Target, a 4'-phosphopantetheinyl transferase superfamily protein from Cyclobacteriaceae: MKSFIGTDIESIERFQRLWTKKPHLLEKLFFSSELEKAKSSNHSAKHLTGLWCAKEAVLKAFAPVLELEVTLIEITKNPKGYPEAIIHHSEISSINYHLSISISHTGEMATATALVQILR

Starting nanobody (VHH), numbered sequentially like the target: QVQLQESGGGLVQAGGSLRLSCAASGRTSDIFDVAWFRQTPGKEREFVAAIVLISGRPLYADSVKGRLTISRGNAKNTVSLQMNVLKPDDTAVYYCAAALRRDPFEYRYWGQGTQVTVSS

Predicted complex (target, then binder):
């Protein structure tokens, strides 16, 4: 079993500006499901910044195994509230893996970590 | 190191159609998306449409939905903007722009622009 880790950190202020001034950039980077969830949250920019960090972390963790791109990575939440991802890549089903994601925020920054475990 | 060249602008009657093309050269594998913006004198550039190159996913400004279609062109490294049911308000200089995969938040490369004029 091989394990790969990815992490990312990003300013919430950047996404606050995008949310208010450049919504087309958000629409090109996020799935509609992700945007709808952010619209319903108490702090839309904070929510989206966490999702962005999660997408980047997943992309980095997968890099040794599969070249991904952020628009292929959909961040979801399981019933217990943990982040998960749907990988929209035709070759993902040929890879036996387990993916763990964690997202954290301060008042100014969001960060995420992704662990990809490649199974036999 | 990406160069963009627009073509296809011109004069057209209201209700008519026009097809713009954007040809990319240089390090085209670095491009995340190609977008069209338009500008009238004295105003800020306005987002029109974008296409994410790896997925082909289109995105449109609300003001143009249903009338414009962005697609990858028939020629390699081209992007087309099909413009239907044109209105005098569509008169502007149209620019294509490219964002890179490593920084999709900013359009770093711009063409010189092509004039579209819609007469009554």
């Amino acid at each position: 079993m091989k394990s790969f880790i990815g992490t990312d950190i990003e300013s919430i202020e950047r996404f606050q500006r995008l949310w208010t001034k450049k919504p087309h950039l958000l629409e090109k980077l996020f799935f509609s499901s992700e945007l709808e969830k952010a619209k319903s949250s108490n702090h839309s920019a904070k929510h989206l910044t966490g999702l962005w960090c999660a997408k980047e972390a997943v992309l980095k963790a997968f890099a040794p195994v599969l070249e991904l791109e952020v628009t292929l990575i959909e961040i979801t939440k399981n019933p217990k509230g943990y982040p998960e991802a749907i990988i929209h890549h035709s070759e993902i089903s040929s890879i036996n893996y387990h993916l763990s994601i964690s997202i954290s925020h301060t008042g100014e920054m969001a960060t995420a970590t992704a662990l990809v475990q490649i199974l036999r | 190191q990406v160069q963009l060249q627009e073509s296809g602008g011109g004069l057209v009657q209201a209700g008519g159609s026009l097809r713009l093309s954007c040809a990319a050269s240089g390090r085209t594998s670095d491009i995340f998306d190609v977008a069209w913006f338009r500008q009238t004198p004295g105003k800020e550039r306005e987002f029109v449409a974008a296409i994410v190159l790896i997925s082909g996913r289109p995105l449109y400004a609300d003001s143009v939905k249903g009338r414009l279609t962005i697609s990858r062109g028939n020629a390699k490294n081209t992007v087309s903007l099909q413009m239907n049911v044109l209105k005098p308000d569509d008169t502007a200089v149209y620019y294509c722009a490219a964002a890179l995969r490593r920084d999709p938040f900013e359009y770093r490369y711009w063409g010189q622009g092509t004039q579209v004029t819609v007469s009554s």

The site comprised target helix residues R14, F15, L18, H24, L25, E27, K28, L29, W52, T71 and L72, along with loop residues including F30, F31 and E69. The nanobody met it with all three CDRs and framework F47. All structures here were computed, and every effect on binding came from a calculated interface score rather than an experiment. Each variant was compared with the parent sequence, meaning the best design up to that point.

The first variant was I54->M/F105->V. CDR2's I54 had touched target E69, while CDR3's F105 lay against target R14, F15, L18, L29 and W52. The pair was about equal to the parent sequence by the score and was not kept. M54 still met E69, and V105 held all of that patch except F15. New salt bridges, from binder R101 to target E69 and binder D103 to target R14, may have offset the smaller side chain.

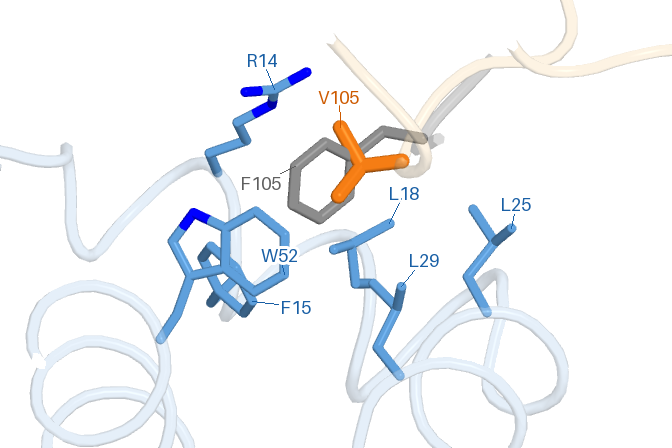
F105->V among target R14, F15, L18, L29 and W52, with the old side chain gray, the new one orange and target residues blue. In every panel, a dashed line is a polar contact in that particular model; some don't hold up in repeat predictions, and the text doesn't count them.

Y107->S replaced a CDR3 tyrosine that rested on target L25 and hydrogen-bonded to target K28. This was expected to reduce affinity greatly. Serine made no consistent contact, probably being too short to reach either partner, and gains elsewhere did not compensate.

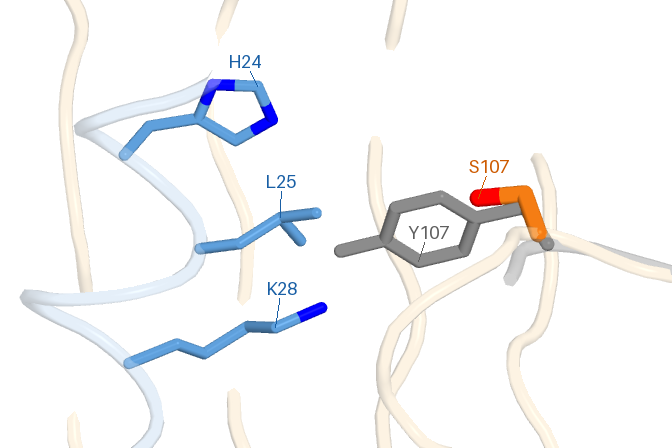
Y107->S beside target H24, L25 and K28.

In CDR2, R57->F exchanged an arginine that lay along target K28 and hydrogen-bonded to the backbone of target E27 and K28. The variant was far inferior by the score. Phenylalanine only grazed E27, and its inability to donate hydrogen bonds was the likely cause.

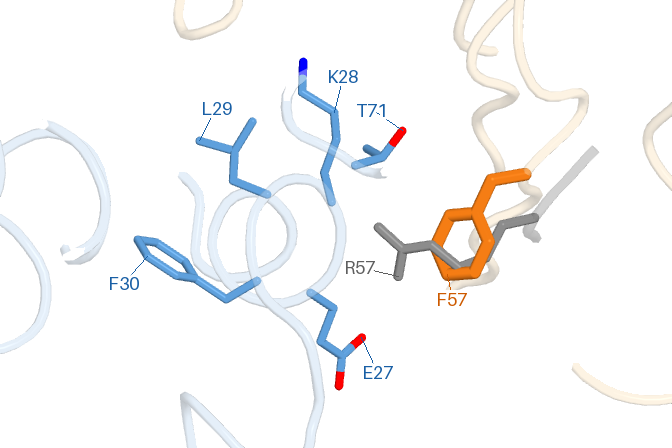
R57->F near target E27, K28 and F30.

V52->R put a long, charged side chain where a CDR2 valine had touched target T71. It was expected to reduce affinity. R52 kept T71 and formed a salt bridge with target E69, but binder R57 lost its backbone hydrogen bonds and binder F32 left E69. The new ion pair apparently cost more than it returned.

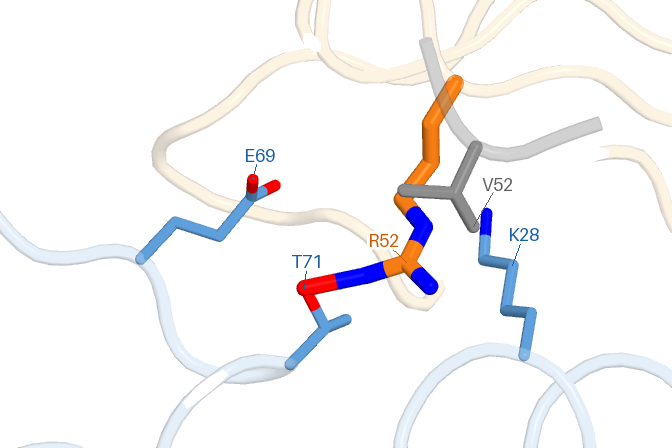
V52->R with target K28, E69 and T71.

V52->I enlarged that same valine next to target T71 by one carbon. The score was essentially unchanged, and valine stayed. Isoleucine reached target K28 as well as T71, suggesting room for a small addition but little reward for it.

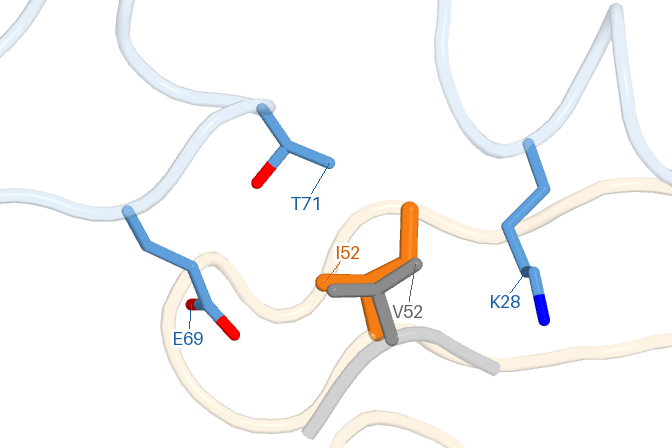
V52->I with target K28, E69 and T71.

R57->L placed an aliphatic residue at the position that hydrogen-bonded to the target's E27 and K28 backbone. A large reduction in affinity was expected. Leucine made only glancing contact with those residues. Together with the phenylalanine result, this suggested that greasy bulk could not replace arginine's reach and donor groups.

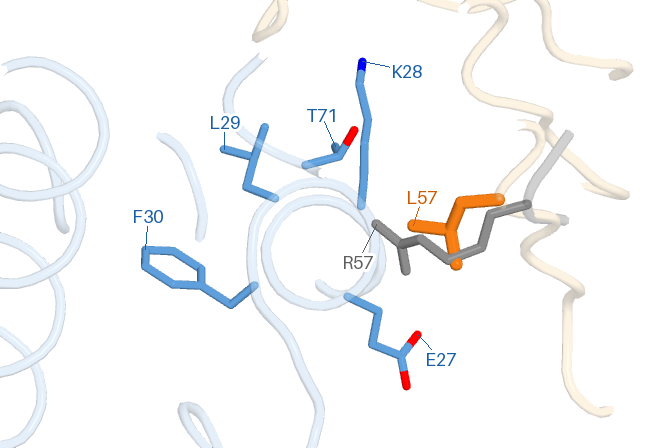
R57->L near target E27, K28 and F30.

S55->R lengthened a CDR2 serine that had only brushed target T71. This variant was superior by the score and became the parent sequence. R55 lay against target L72 without forming a salt bridge, so the benefit plausibly came from its long side chain covering hydrophobic surface.

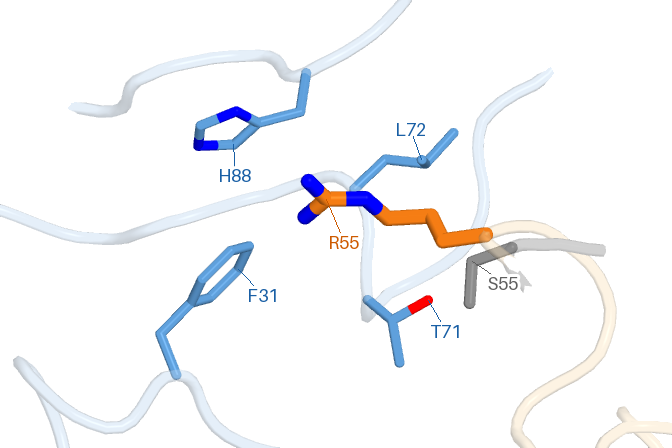
S55->R near target F31, T71, L72 and H88.

V52->F/L59->F introduced two rings into CDR2, where V52 now touched target K28 and T71, and L59 touched target H24, E27 and K28. The combination was inferior by the score. F52 kept its partners, F59 lost H24, and binder R57 lost its backbone hydrogen bonds. Crowding around R57 seemed possible, though neither substitution could be blamed individually.

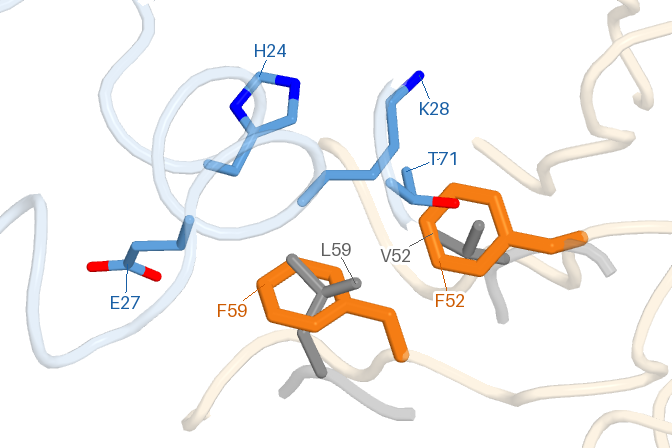
V52->F/L59->F with target H24, E27, K28 and T71.

Next came L53->F/D103->N. L53 in CDR2 had no persistent target contact, and D103 in CDR3 only skimmed target R14. The pair was expected to enhance affinity, and both substitutions entered the parent sequence. Neither position changed its contacts, although binder R55 gained target F31 and T71. An indirect shift in the loops was conceivable, but the contacts did not show which substitution helped or why.

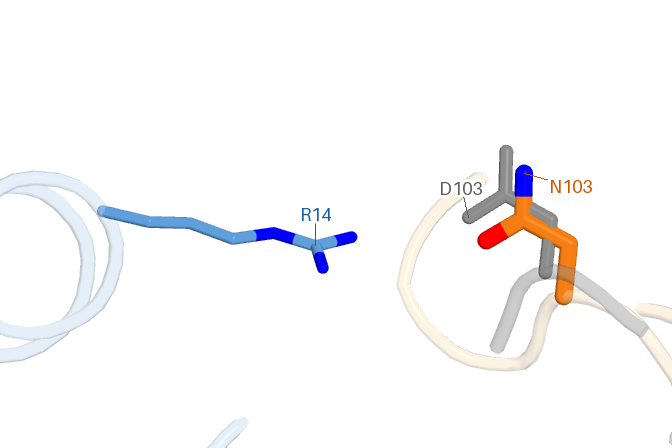
D103->N beside target R14.

L59->Y changed a leucine that, in this parent sequence, sat against target E27 and K28. By the score it was far inferior. Tyrosine retained both neighbors, while binder V52 lost target K28. A ring may have fitted poorly here, but these small changes did not explain so large a drop.

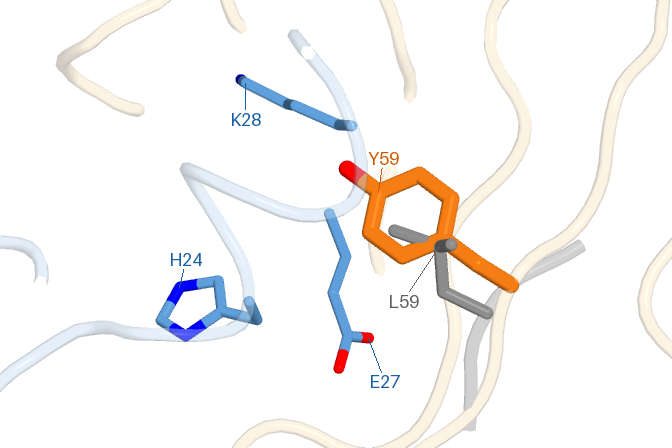
L59->Y with target H24, E27 and K28.

F32->G removed a CDR1 side chain that spanned target K28, L29, E69, V70 and T71. Affinity was expected to fall. Glycine had no lasting contact, binder Y107 lost its hydrogen bond to target K28, and binder V52 and R55 also lost contacts. A side chain here probably helped support its neighbors.

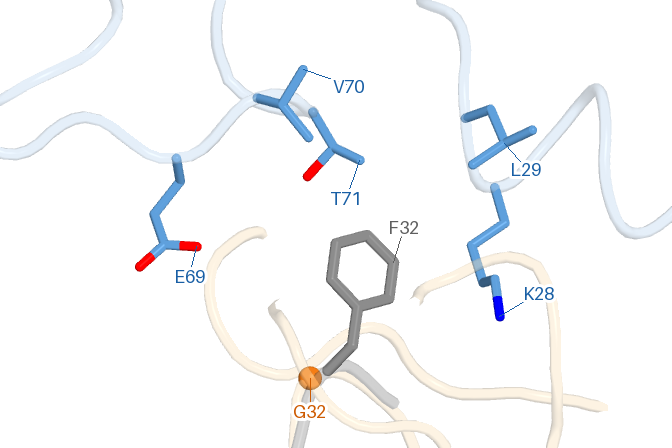
F32->G with target K28, L29, E69, V70 and T71.

R55->F/Y107->G altered both the arginine covering target F31, T71 and L72 and the tyrosine engaging target L25 and K28. The variant was far inferior by the score, and its position on the target could not be modelled reliably. Given the serine result, losing Y107 may have been enough, so the effect of F55 remained unknown.

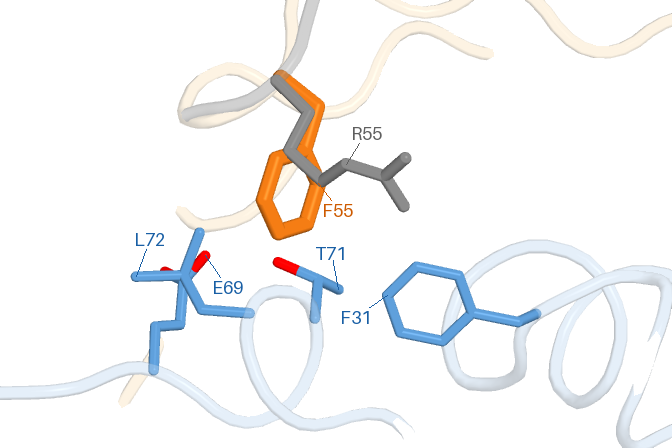
R55->F near target F31, E69, T71 and L72, with the variant overlaid on the earlier design's pose.

F105->Y added a hydroxyl to the ring lying among target R14, F15, L18, L29 and W52. This was expected to reduce affinity sharply. Tyrosine kept only R14 and W52, and binder V52 and R55 lost contacts too. Since valine had been tolerated alongside I54->M, the patch seemed to need a nonpolar group more than an aromatic one, with the hydroxyl too polar or too long.

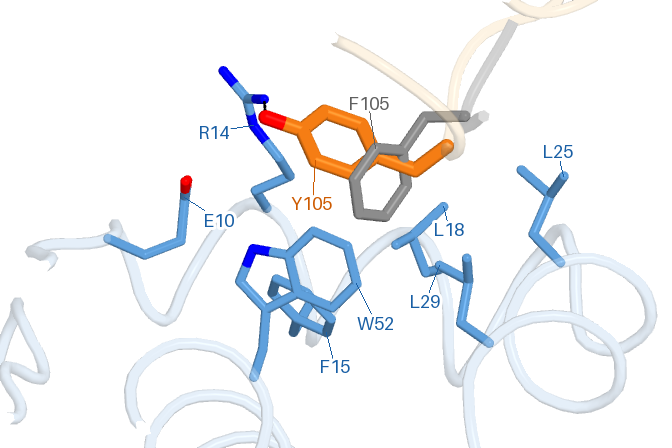
F105->Y among target R14, F15, L18, L29 and W52.

D33->W replaced the CDR1 aspartate that touched target K28 and formed a salt bridge with it. The score placed this variant far below the parent sequence. No dependable binding arrangement emerged, presumably because the lysine lost its countercharge and faced a bulky indole instead.

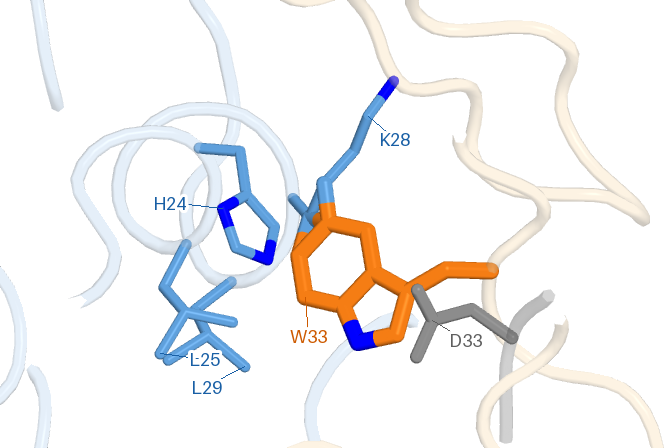
D33->W with target H24, L25, K28 and L29.

F32->L returned to the phenylalanine spanning target K28, L29, E69, V70 and T71. It was expected to enhance affinity and was carried into the parent sequence. Leucine itself touched only E69, and binder R55 lost target T71, but binder V52, R101 and P104 gained contact with target T71, E69 and W52, respectively. A smaller hydrophobe perhaps let the surrounding loops settle closer while still supporting them.

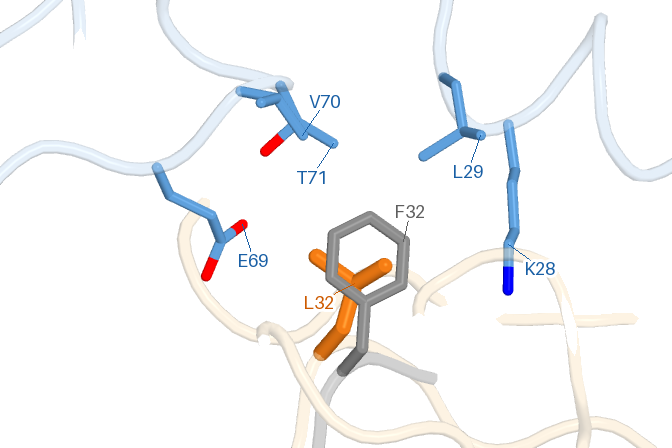
F32->L with target K28, L29, E69, V70 and T71.

L32->S then made the residue beside target E69 small and polar. The result was far inferior by the score. Serine scarcely reached E69, binder P104 lost target W52, and binder R57's side-chain packing and Y107's hydrogen bond with target K28 both disappeared. As with glycine, too little nonpolar bulk was the likely problem.

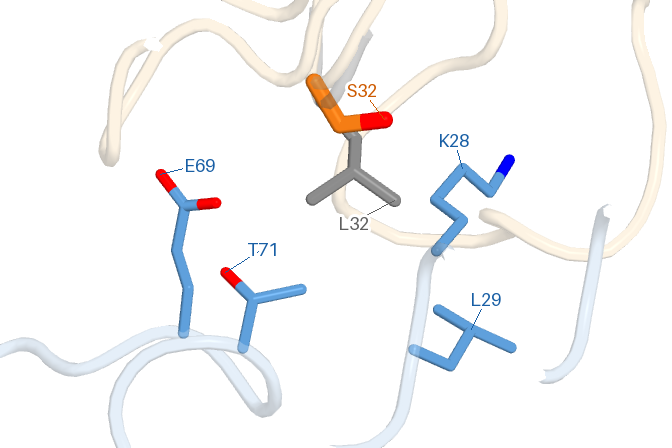
L32->S with target K28, L29, E69 and T71.

Y107->N offered an amide in place of the phenol that contacted target L25 and hydrogen-bonded to target K28. Affinity was expected to drop steeply, and the modelled complex was too uncertain to interpret. Asparagine, like serine, can hydrogen-bond, so the position probably also required tyrosine's length and ring.

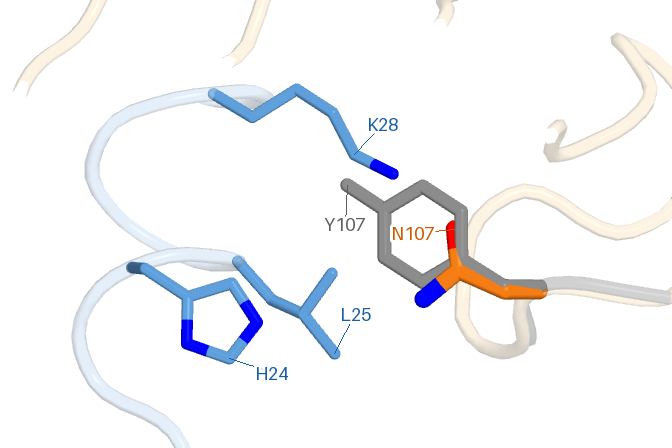
Y107->N beside target H24, L25 and K28.

The best design overall carried F32->L/L53->F/S55->R/D103->N. It was far superior to the starting nanobody by the score, and its interface was predicted with confidence.

Final sequence: QVQLQESGGGLVQAGGSLRLSCAASGRTSDILDVAWFRQTPGKEREFVAAIVFIRGRPLYADSVKGRLTISRGNAKNTVSLQMNVLKPDDTAVYYCAAALRRNPFEYRYWGQGTQVTVSS

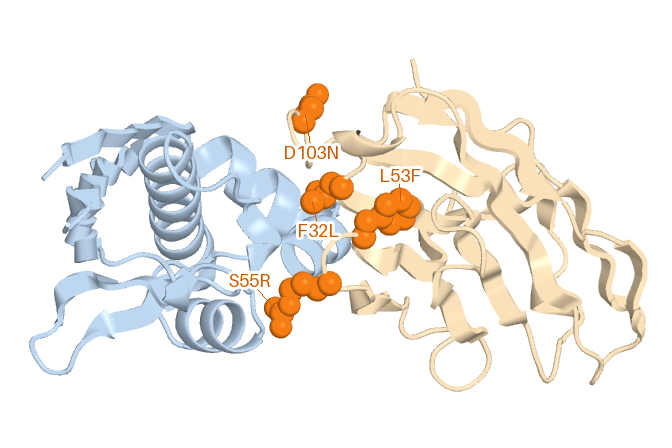
The final complex, with the target pale blue, the binder pale orange and side chains that differ from the start shown as orange spheres.

Overall, the predictions favored a binder built around target K28. Binder D33 supplied the countercharge, Y107 hydrogen-bonded to it while covering target L25, the P104 backbone added another hydrogen bond, and R57 gripped the target backbone at E27 and K28. The target's F15, L18, L29 and W52 patch favored a nonpolar residue at binder 105, with phenylalanine retained. Near target E69, T71 and L72, the preferred binder residues were a medium hydrophobe such as leucine at 32, valine or isoleucine at 52 and arginine at 55, with R101 forming a salt bridge to E69. Binder F53 and N103 were supported only as a pair.

The predictions argued against shortening binder Y107, putting hydrophobes in place of D33 or R57, placing tyrosine at 59 or 105, and shrinking 32 to glycine or serine. They also disfavored arginine at 52, where a new salt bridge came at the expense of R57's hydrogen bonds to the target backbone.